The starting design is a 73-residue minibinder that lays its β-sheet against a DUF167 family protein from Pedomonas. All structures and changes in binding described here come from computation, not experiment.

Target sequence: MNAAAPRSEAGLRVSVRVTPKGGRDAITGASRDEAGQCRLTLKVSAPPAEGAANAAVVALIAKTFQVSKSRVSMLRGDTAREKLLLIEGDMKALEDRFAELERSSS

Starting binder: DIVLMIDININGRKYRVGAFKEESPDGKTYYNVEIRIPLKEKDGEPDYKYYYFKLNEKEIEEFIKKVRELAAQ

Modelled complex:
């Protein structure tokens, strides 16, 4: 059968909270919860219509983790401010990048 | 949980379909579907439009089957 499923399971899961704020799209915070789950807060200026806000979130995450947008998926929360994203890629590189974000937000 | 993550190539354009298992607060299982549609490149970078919808347990197996048939063409 098609091998696409094994490729799609490798990656970093990140919980994001989208906050309402004008200005430039930006990561505004990074932390881990008690279970070790990666968490980001971010803002986007795109309107909510037709999934534009979700596309902006995906673009910001792709830029932040230095991956193609094609490697970012929204697993949950398409209509919610709390979203769960999957970032496909080299786990060590992704985790190192998140750790950098964590350090700069403390 | 990821139950589907696959690319469909149509005329050289790559469409992505993902389906992700989720449980509602009342314990019912549903599936979040993400469809990513390629748009014209913007500033030399890929650009996409996203559609999201939910499927129930009765719908998901047939959906996955049909998507995989499309991807195999």

The binder sits mainly along the target's Lys69 to Asp78, a stretch running from a helix through a strand into a loop. Binder Phe20 and Tyr52 rest against target Met74, while binder Arg16, Glu22 and Lys54 form salt bridges with target Glu88, Arg76 and Asp78, respectively.

## Mutant 1

Problem: Would the binder bind better or worse after mutating glutamate 34 to methionine and tyrosine 52 to phenylalanine?

Solution: Far better, by prediction, and this becomes the current lead. On the binder's third strand, Glu34 hydrogen-bonds to the backbone of target Met74, whereas Met34 only brushes that area. On the fourth, Phe52 keeps target Met74 and Asp78 but trades Asn54 for Arg76 and Gly77. The pose shifts, bringing binder Ile2 onto target Leu75. Shedding a charge and a hydroxyl may suit this greasy patch, though neither mutation is tested alone.

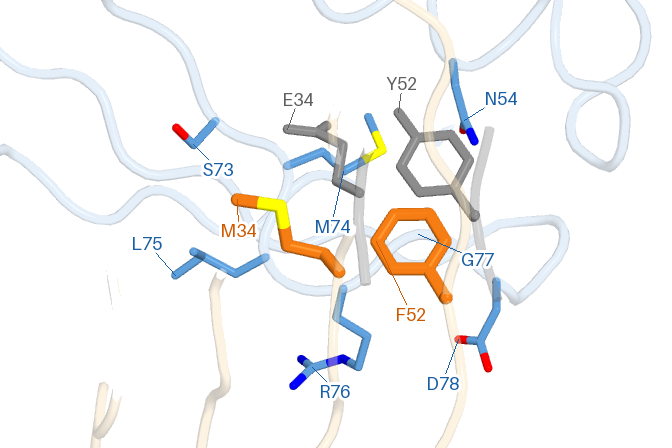
Positions 34 and 52, with old side chains gray, the new methionine and phenylalanine orange, and target residues, including Ser73 to Asp78, blue. These views use one predicted model apiece and draw its polar contacts as dashes; only those that persist from model to model count as bonds in the text.

## Mutant 2

Problem: Does mutating lysine 21 to arginine and glutamate 62 to alanine raise, lower or preserve binding?

Solution: It roughly preserves predicted binding, so the lead stays. Neither position, on the binder's second strand and helix respectively, has a steady target contact before or after.

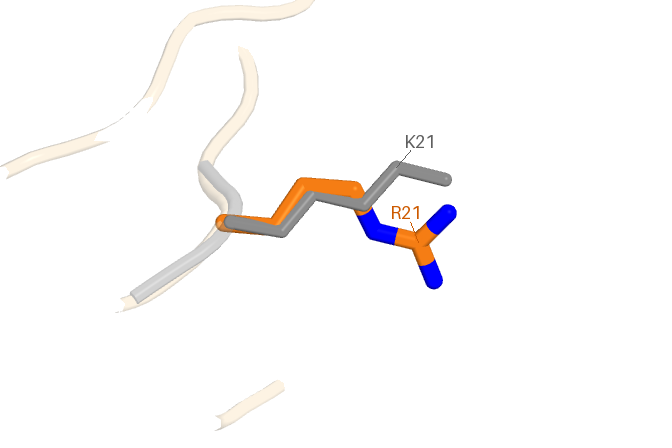
Lysine 21 to arginine, with no target residue near enough to draw.

## Mutant 3

Problem: Would mutating methionine 34 to leucine and tyrosine 50 to leucine give us a better binder?

Solution: No, a far worse one is predicted, and it is dropped. In the lead, fourth-strand Tyr50 hydrogen-bonds to the backbone of target Val72 and Met74 and lies against Ser73 and Met74. Leucine's side chain cannot make such bonds, a plausible cause, but the mutant has no reliable pose to inspect.

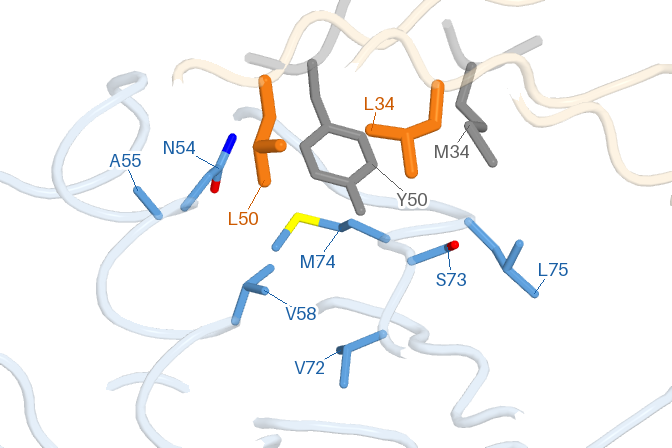
Methionine 34 and tyrosine 50 to leucine, near target Val72 to Leu75.

## Mutant 4

Problem: Is mutating phenylalanine 20 to leucine and lysine 54 to threonine beneficial for engaging the target?

Solution: No, it is computed to be inconsequential, and neither mutation is kept. Second-strand Phe20 presses on target Leu75 and Leu84, while the smaller leucine only grazes Arg13, Arg76 and Leu84. Binder Thr54 loses the salt bridge to target Asp78, suggesting that this bridge is dispensable.

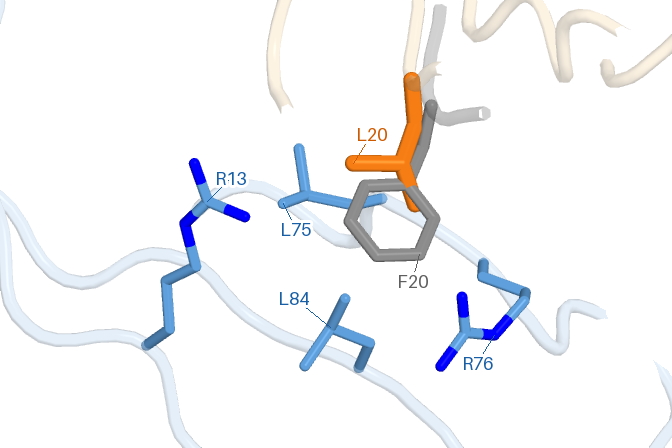
Phenylalanine 20 to leucine, among target Arg13, Leu75, Arg76 and Leu84.

## Mutant 5

Problem: Does mutating arginine 16 to histidine and glutamate 22 to methionine make the complex less stable?

Solution: Yes, far less stable in the model, so the lead stands. The original second-strand residues pair with target Glu88 and Arg76, and binder Arg16 also hydrogen-bonds to target Ser73. The mutant cannot be placed with confidence, perhaps because its largely neutral replacements remove both charge pairs.

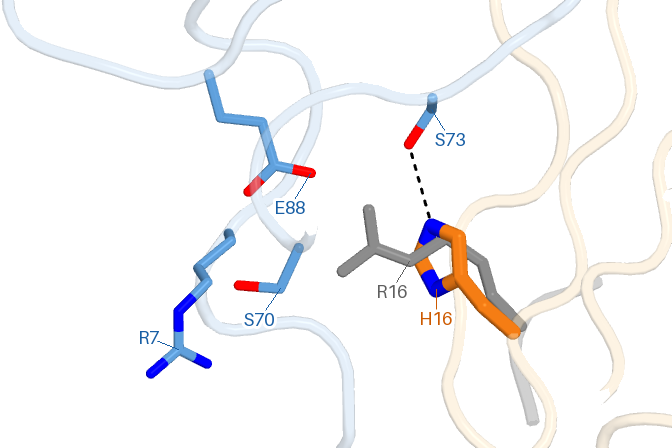
Arginine 16 to histidine, near target Ser73 and Glu88.

## Mutant 6

Problem: Would binding be better or worse after mutating lysine 14 to glutamate and glutamate 45 to aspartate?

Solution: Neither, it is expected to be similar, and the lead is unchanged. Binder position 14 makes no lasting contact either way. In the binder's loop, Asp45 turns a glancing touch on target Lys69 into packing and hydrogen bonds, and binder Asp47 adds a salt bridge to it. These extra contacts bring no evident gain.

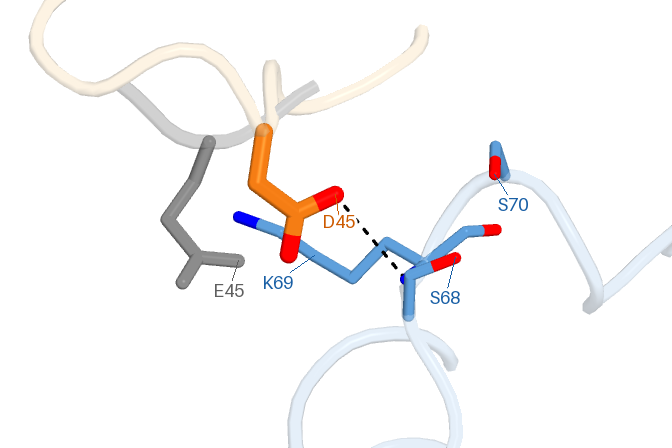
Glutamate 45 to aspartate, beside target Ser68, Lys69 and Ser70.

## Mutant 7

Problem: Would mutating tyrosine 50 to valine and phenylalanine 52 to tryptophan improve on the current lead?

Solution: No, predicted binding is far worse, and both are discarded. Valine lacks tyrosine's reach and hydroxyl, and tryptophan may be too bulky where binder Phe52 meets target Met74 and Arg76 to Asp78. Without a dependable pose, both explanations remain guesses.

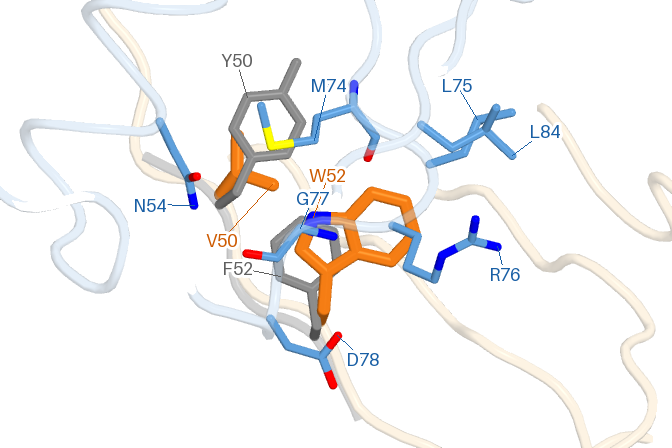
Tyrosine 50 to valine and phenylalanine 52 to tryptophan, overlaid on the lead's pose near target Met74 to Asp78.

## Mutant 8

Problem: Can mutating proline 46 to glutamate and tyrosine 50 to isoleucine be considered beneficial?

Solution: No, it is modelled as highly detrimental and is set aside. No convincing pose emerges. The binder's loop residue Pro46 only skims target Ser68 to Ser70, so losing tyrosine's hydrogen bonds seems the likelier cause, although replacing proline could also loosen the loop.

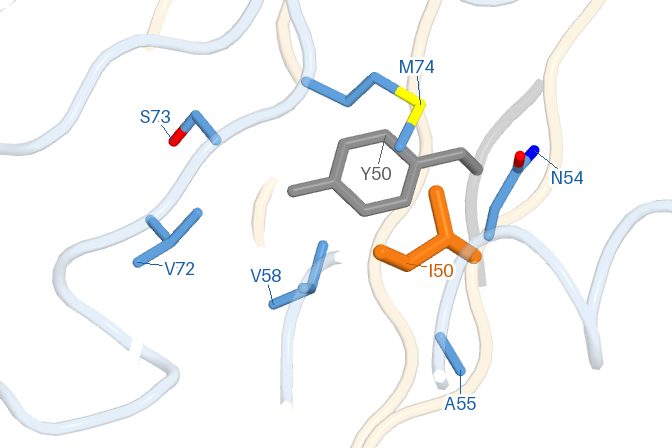
Tyrosine 50 to isoleucine, near target Val72, Ser73 and Met74.

## Mutant 9

Problem: Does mutating isoleucine 6 to tryptophan and arginine 36 to histidine destabilize the association?

Solution: Yes, predicted stability falls sharply, and the lead holds. Third-strand Arg36 hydrogen-bonds to the backbone of target Ser70 and Val72; the shorter histidine engages Ser73 and Met74 instead. Binder position 6 gains a contact with target Pro6, but the pose shifts and binder Tyr48 leaves target Lys69 and Ser70. The new contacts apparently cannot replace the old.

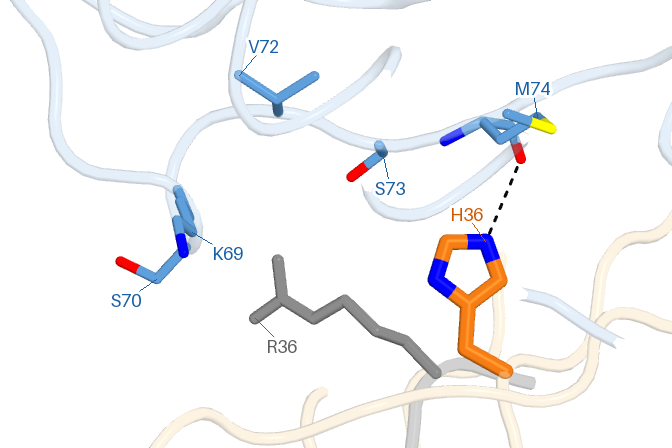
Arginine 36 to histidine, with target Ser70 and Val72 to Met74.

## Mutant 10

Problem: Would the binder fare better or worse after mutating aspartate 7 to proline and tyrosine 50 to lysine?

Solution: Far worse, the prediction says, so neither is kept. Binder Asp7 has no steady target contact, but proline could disrupt the first strand, while lysine removes the ring lying against target Ser73 and Met74. The mutant's placement is uncertain.

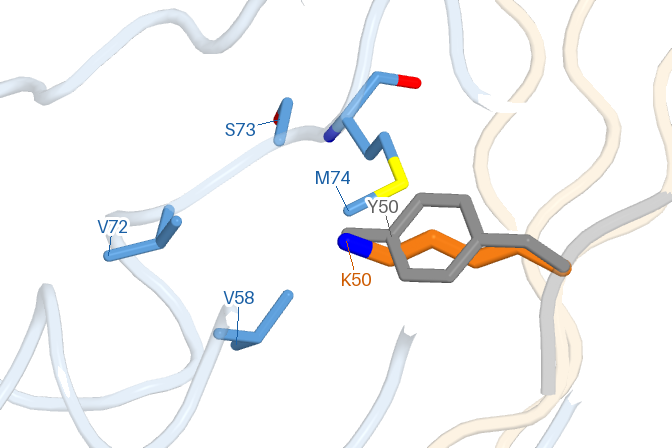
Tyrosine 50 to lysine, overlaid on the lead's pose near target Val72 to Met74.

## Mutant 11

Problem: Is binding raised, lowered or preserved by mutating phenylalanine 20 to leucine and tyrosine 48 to tryptophan?

Solution: Predicted binding is lowered, and the lead stays. Binder Leu20 touches the target only lightly, and Glu22 stops packing against target Arg76. Fourth-strand Trp48 keeps target Ser70 but loses Lys69, which pairs with binder Asp47. Since mutant 4 tolerates Leu20, suspicion falls on the tryptophan.

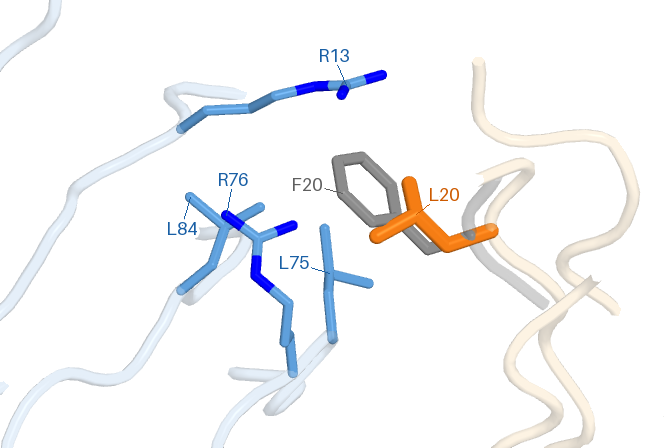
Phenylalanine 20 to leucine, beside target Leu75, Arg76 and Leu84.

## Mutant 12

Problem: Would mutating phenylalanine 20 to leucine and valine 67 to alanine yield a better binder?

Solution: No, an equivalent one is predicted, and it is not adopted. Position 67, in the binder's helix, has no steady target contact either way. Leu20 again makes lighter contact with target Leu75 and Leu84. Binder Glu22's packing and Lys54's salt bridge also go, at little apparent cost.

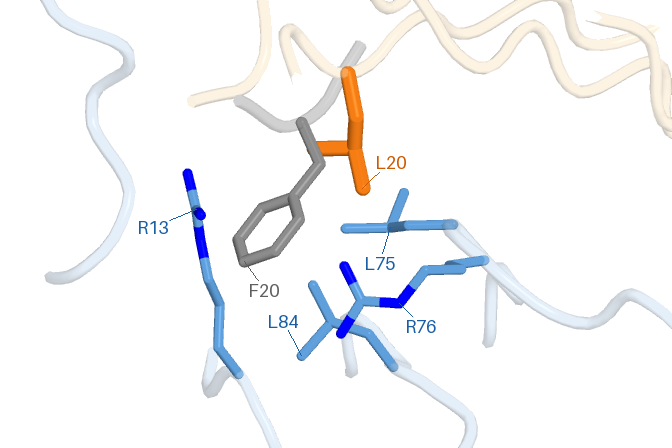
Phenylalanine 20 to leucine, with target Arg13, Leu75, Arg76 and Leu84.

## Mutant 13

Problem: Does mutating arginine 16 to glutamate and tyrosine 48 to asparagine help the binder engage its target?

Solution: No, it is computed to be very harmful and is dropped. No trustworthy pose is found. Glutamate would put a negative charge near target Glu88, likely turning attraction into repulsion, and asparagine offers less surface to target Lys69 and Ser70.

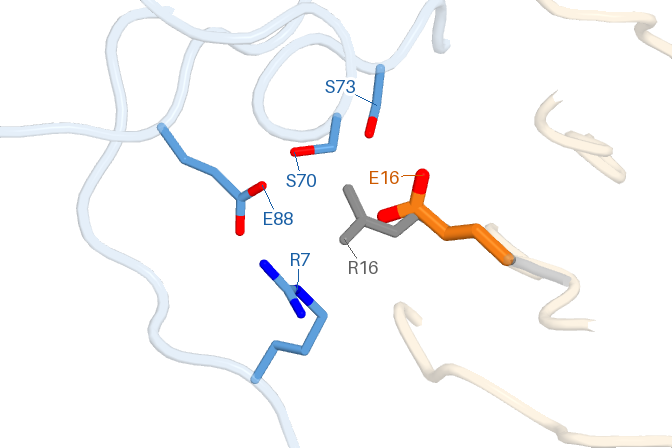
Arginine 16 to glutamate, overlaid on the lead's pose near target Ser73 and Glu88.

## Mutant 14

Problem: Is the complex less stable after mutating tyrosine 48 to glutamine and phenylalanine 52 to aspartate?

Solution: Yes, much less by prediction, so the lead remains. The binder loses the rings covering target Lys69 at one end of the site and Met74 toward the other. Aspartate might also repel target Asp78, though the pose is too uncertain to tell.

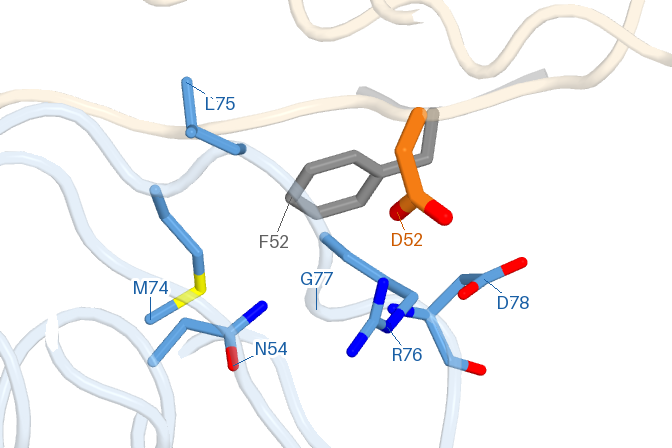
Phenylalanine 52 to aspartate, overlaid on the lead's pose near target Met74 to Asp78.

## Mutant 15

Problem: Would binding improve or worsen after mutating aspartate 7 to histidine and tyrosine 50 to arginine?

Solution: It is expected to worsen greatly, and both are discarded. The mutant finds no clear pose. With binder Asp7 outside the lead's steady contacts, position 50 is the likelier cause: flexible arginine can donate hydrogen bonds, but probably cannot match tyrosine's fit against the target strand.

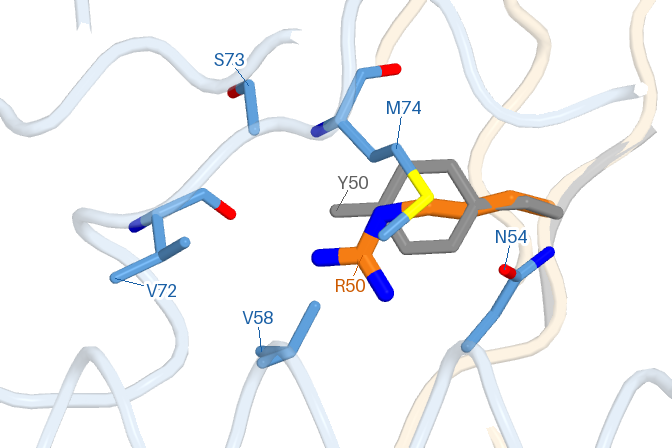
Tyrosine 50 to arginine, overlaid on the lead's pose near target Val72 to Met74.

## Mutant 16

Problem: Does mutating arginine 16 to glutamine and arginine 36 to lysine raise, lower or preserve binding?

Solution: It lowers modelled binding steeply, and the lead stands. Binder Gln16 gives up target Glu88 and Ser73 for Ser70. Binder Lys36 still bonds to the target backbone, but the pose shifts and binder Tyr50 loses its bond to target Val72. The missing salt bridge may help hold the sheet in position.

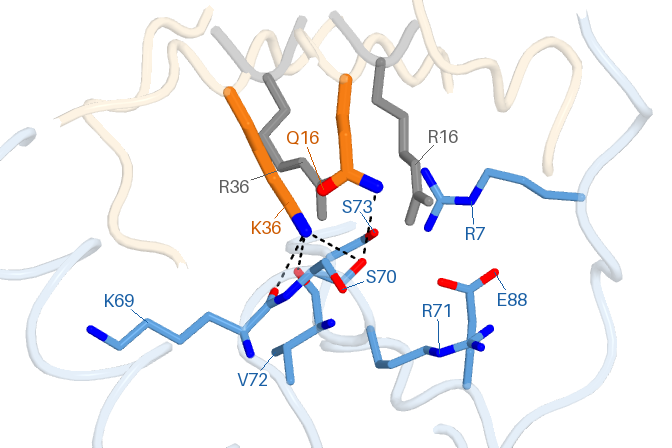
Arginine 16 to glutamine and arginine 36 to lysine, near target Lys69 to Ser73 and Glu88.

## Mutant 17

Problem: Would mutating arginine 16 to phenylalanine and methionine 34 to isoleucine give a better binder than we have?

Solution: No, a far worse one is predicted, and it is set aside. Phenylalanine cannot supply arginine's polar bonds to target Ser73 and Glu88, and branched isoleucine may fit less easily than methionine. There is no reliable pose to confirm either idea.

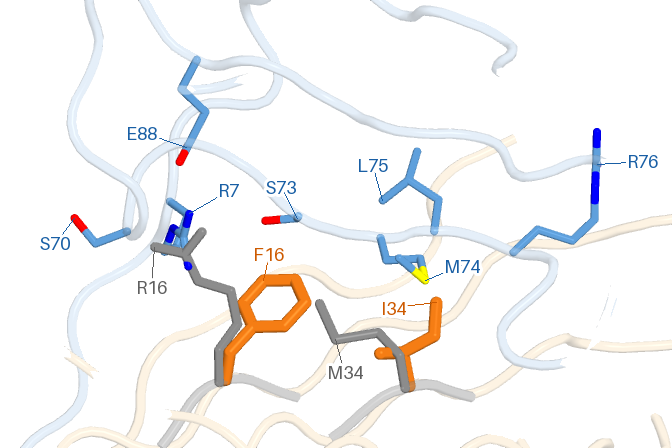
Arginine 16 to phenylalanine and methionine 34 to isoleucine, near target Ser73 to Arg76 and Glu88.

## Mutant 18

Problem: Can mutating isoleucine 6 to tyrosine and tyrosine 50 to asparagine be regarded as beneficial?

Solution: No, it is predicted to be strongly detrimental, and neither is kept. Binder Tyr6 picks up target Pro6, but Asn50, probably too short, loses steady contact with the target. Binder Arg16 also loses target Glu88, and binder Arg36 its bond to target Val72.

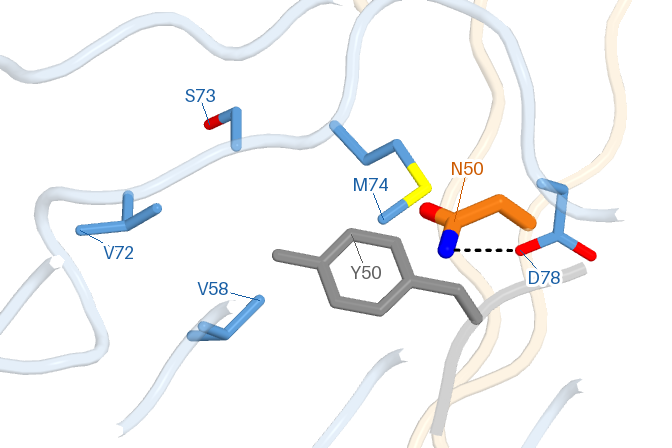
Tyrosine 50 to asparagine, with target Val72 to Met74.

## Mutant 19

Problem: Does mutating methionine 5 to leucine and phenylalanine 20 to leucine make the association less stable?

Solution: No, it is predicted to become more stable, and this is the new lead. First-strand Leu5 brushes target Ser73 and Leu86 as methionine does, swapping Leu75 for Pro6. Binder Leu20 rests on target Leu75 but no longer on Leu84. Other mutants with Leu20 bring no gain, which points to Leu5 or the combination, though the contacts do not explain why.

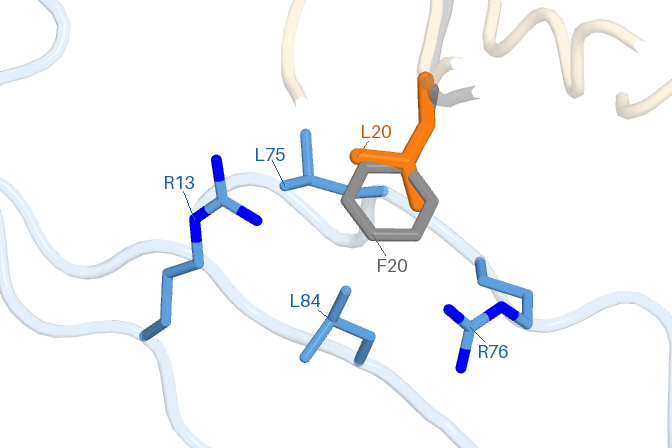
Phenylalanine 20 to leucine, near target Arg13, Leu75, Arg76 and Leu84.

## What the target wants

The best design is mutant 19, with far better predicted binding than the start: DIVLLIDININGRKYRVGALKEESPDGKTYYNVMIRIPLKEKDGEPDYKYYFFKLNEKEIEEFIKKVRELAAQ

It carries Leu5, Leu20, Met34 and Phe52, and its interface is modelled with confidence.

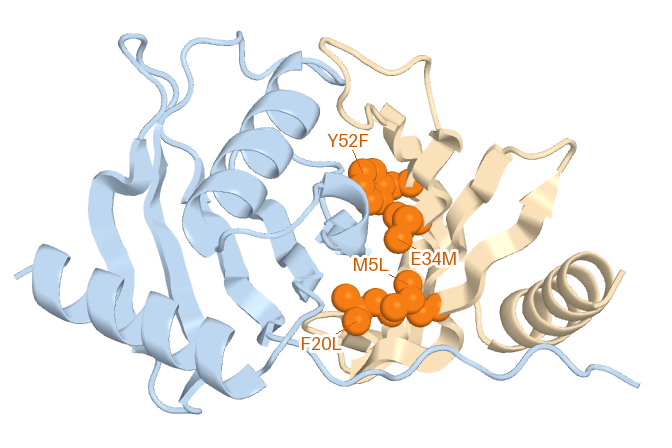
The final complex, with the target pale blue, the binder pale orange and mutated side chains as orange spheres.

The predictions favor an aromatic row on the binder's fourth strand: Tyr48 against target Lys69 and Ser70, Tyr50 bonding to the backbone of target Val72 and Met74, and Phe52 over target Met74 and the nearby loop. They also favor nonpolar side chains alongside it, with Met34 accompanying Phe52 and leucines paired at 5 and 20. Among polar contacts, they favor keeping binder Arg16 for target Glu88 and Ser73, and binder Arg36 for the target backbone. Binder Lys54's salt bridge looks optional, and extra bonds to target Lys69 add little.

The predictions argue against replacing binder Tyr50 or Arg16, or putting small polar residues in the aromatic row. Every such mutant fares far worse, although each carries two mutations, so no single substitution can take all the blame.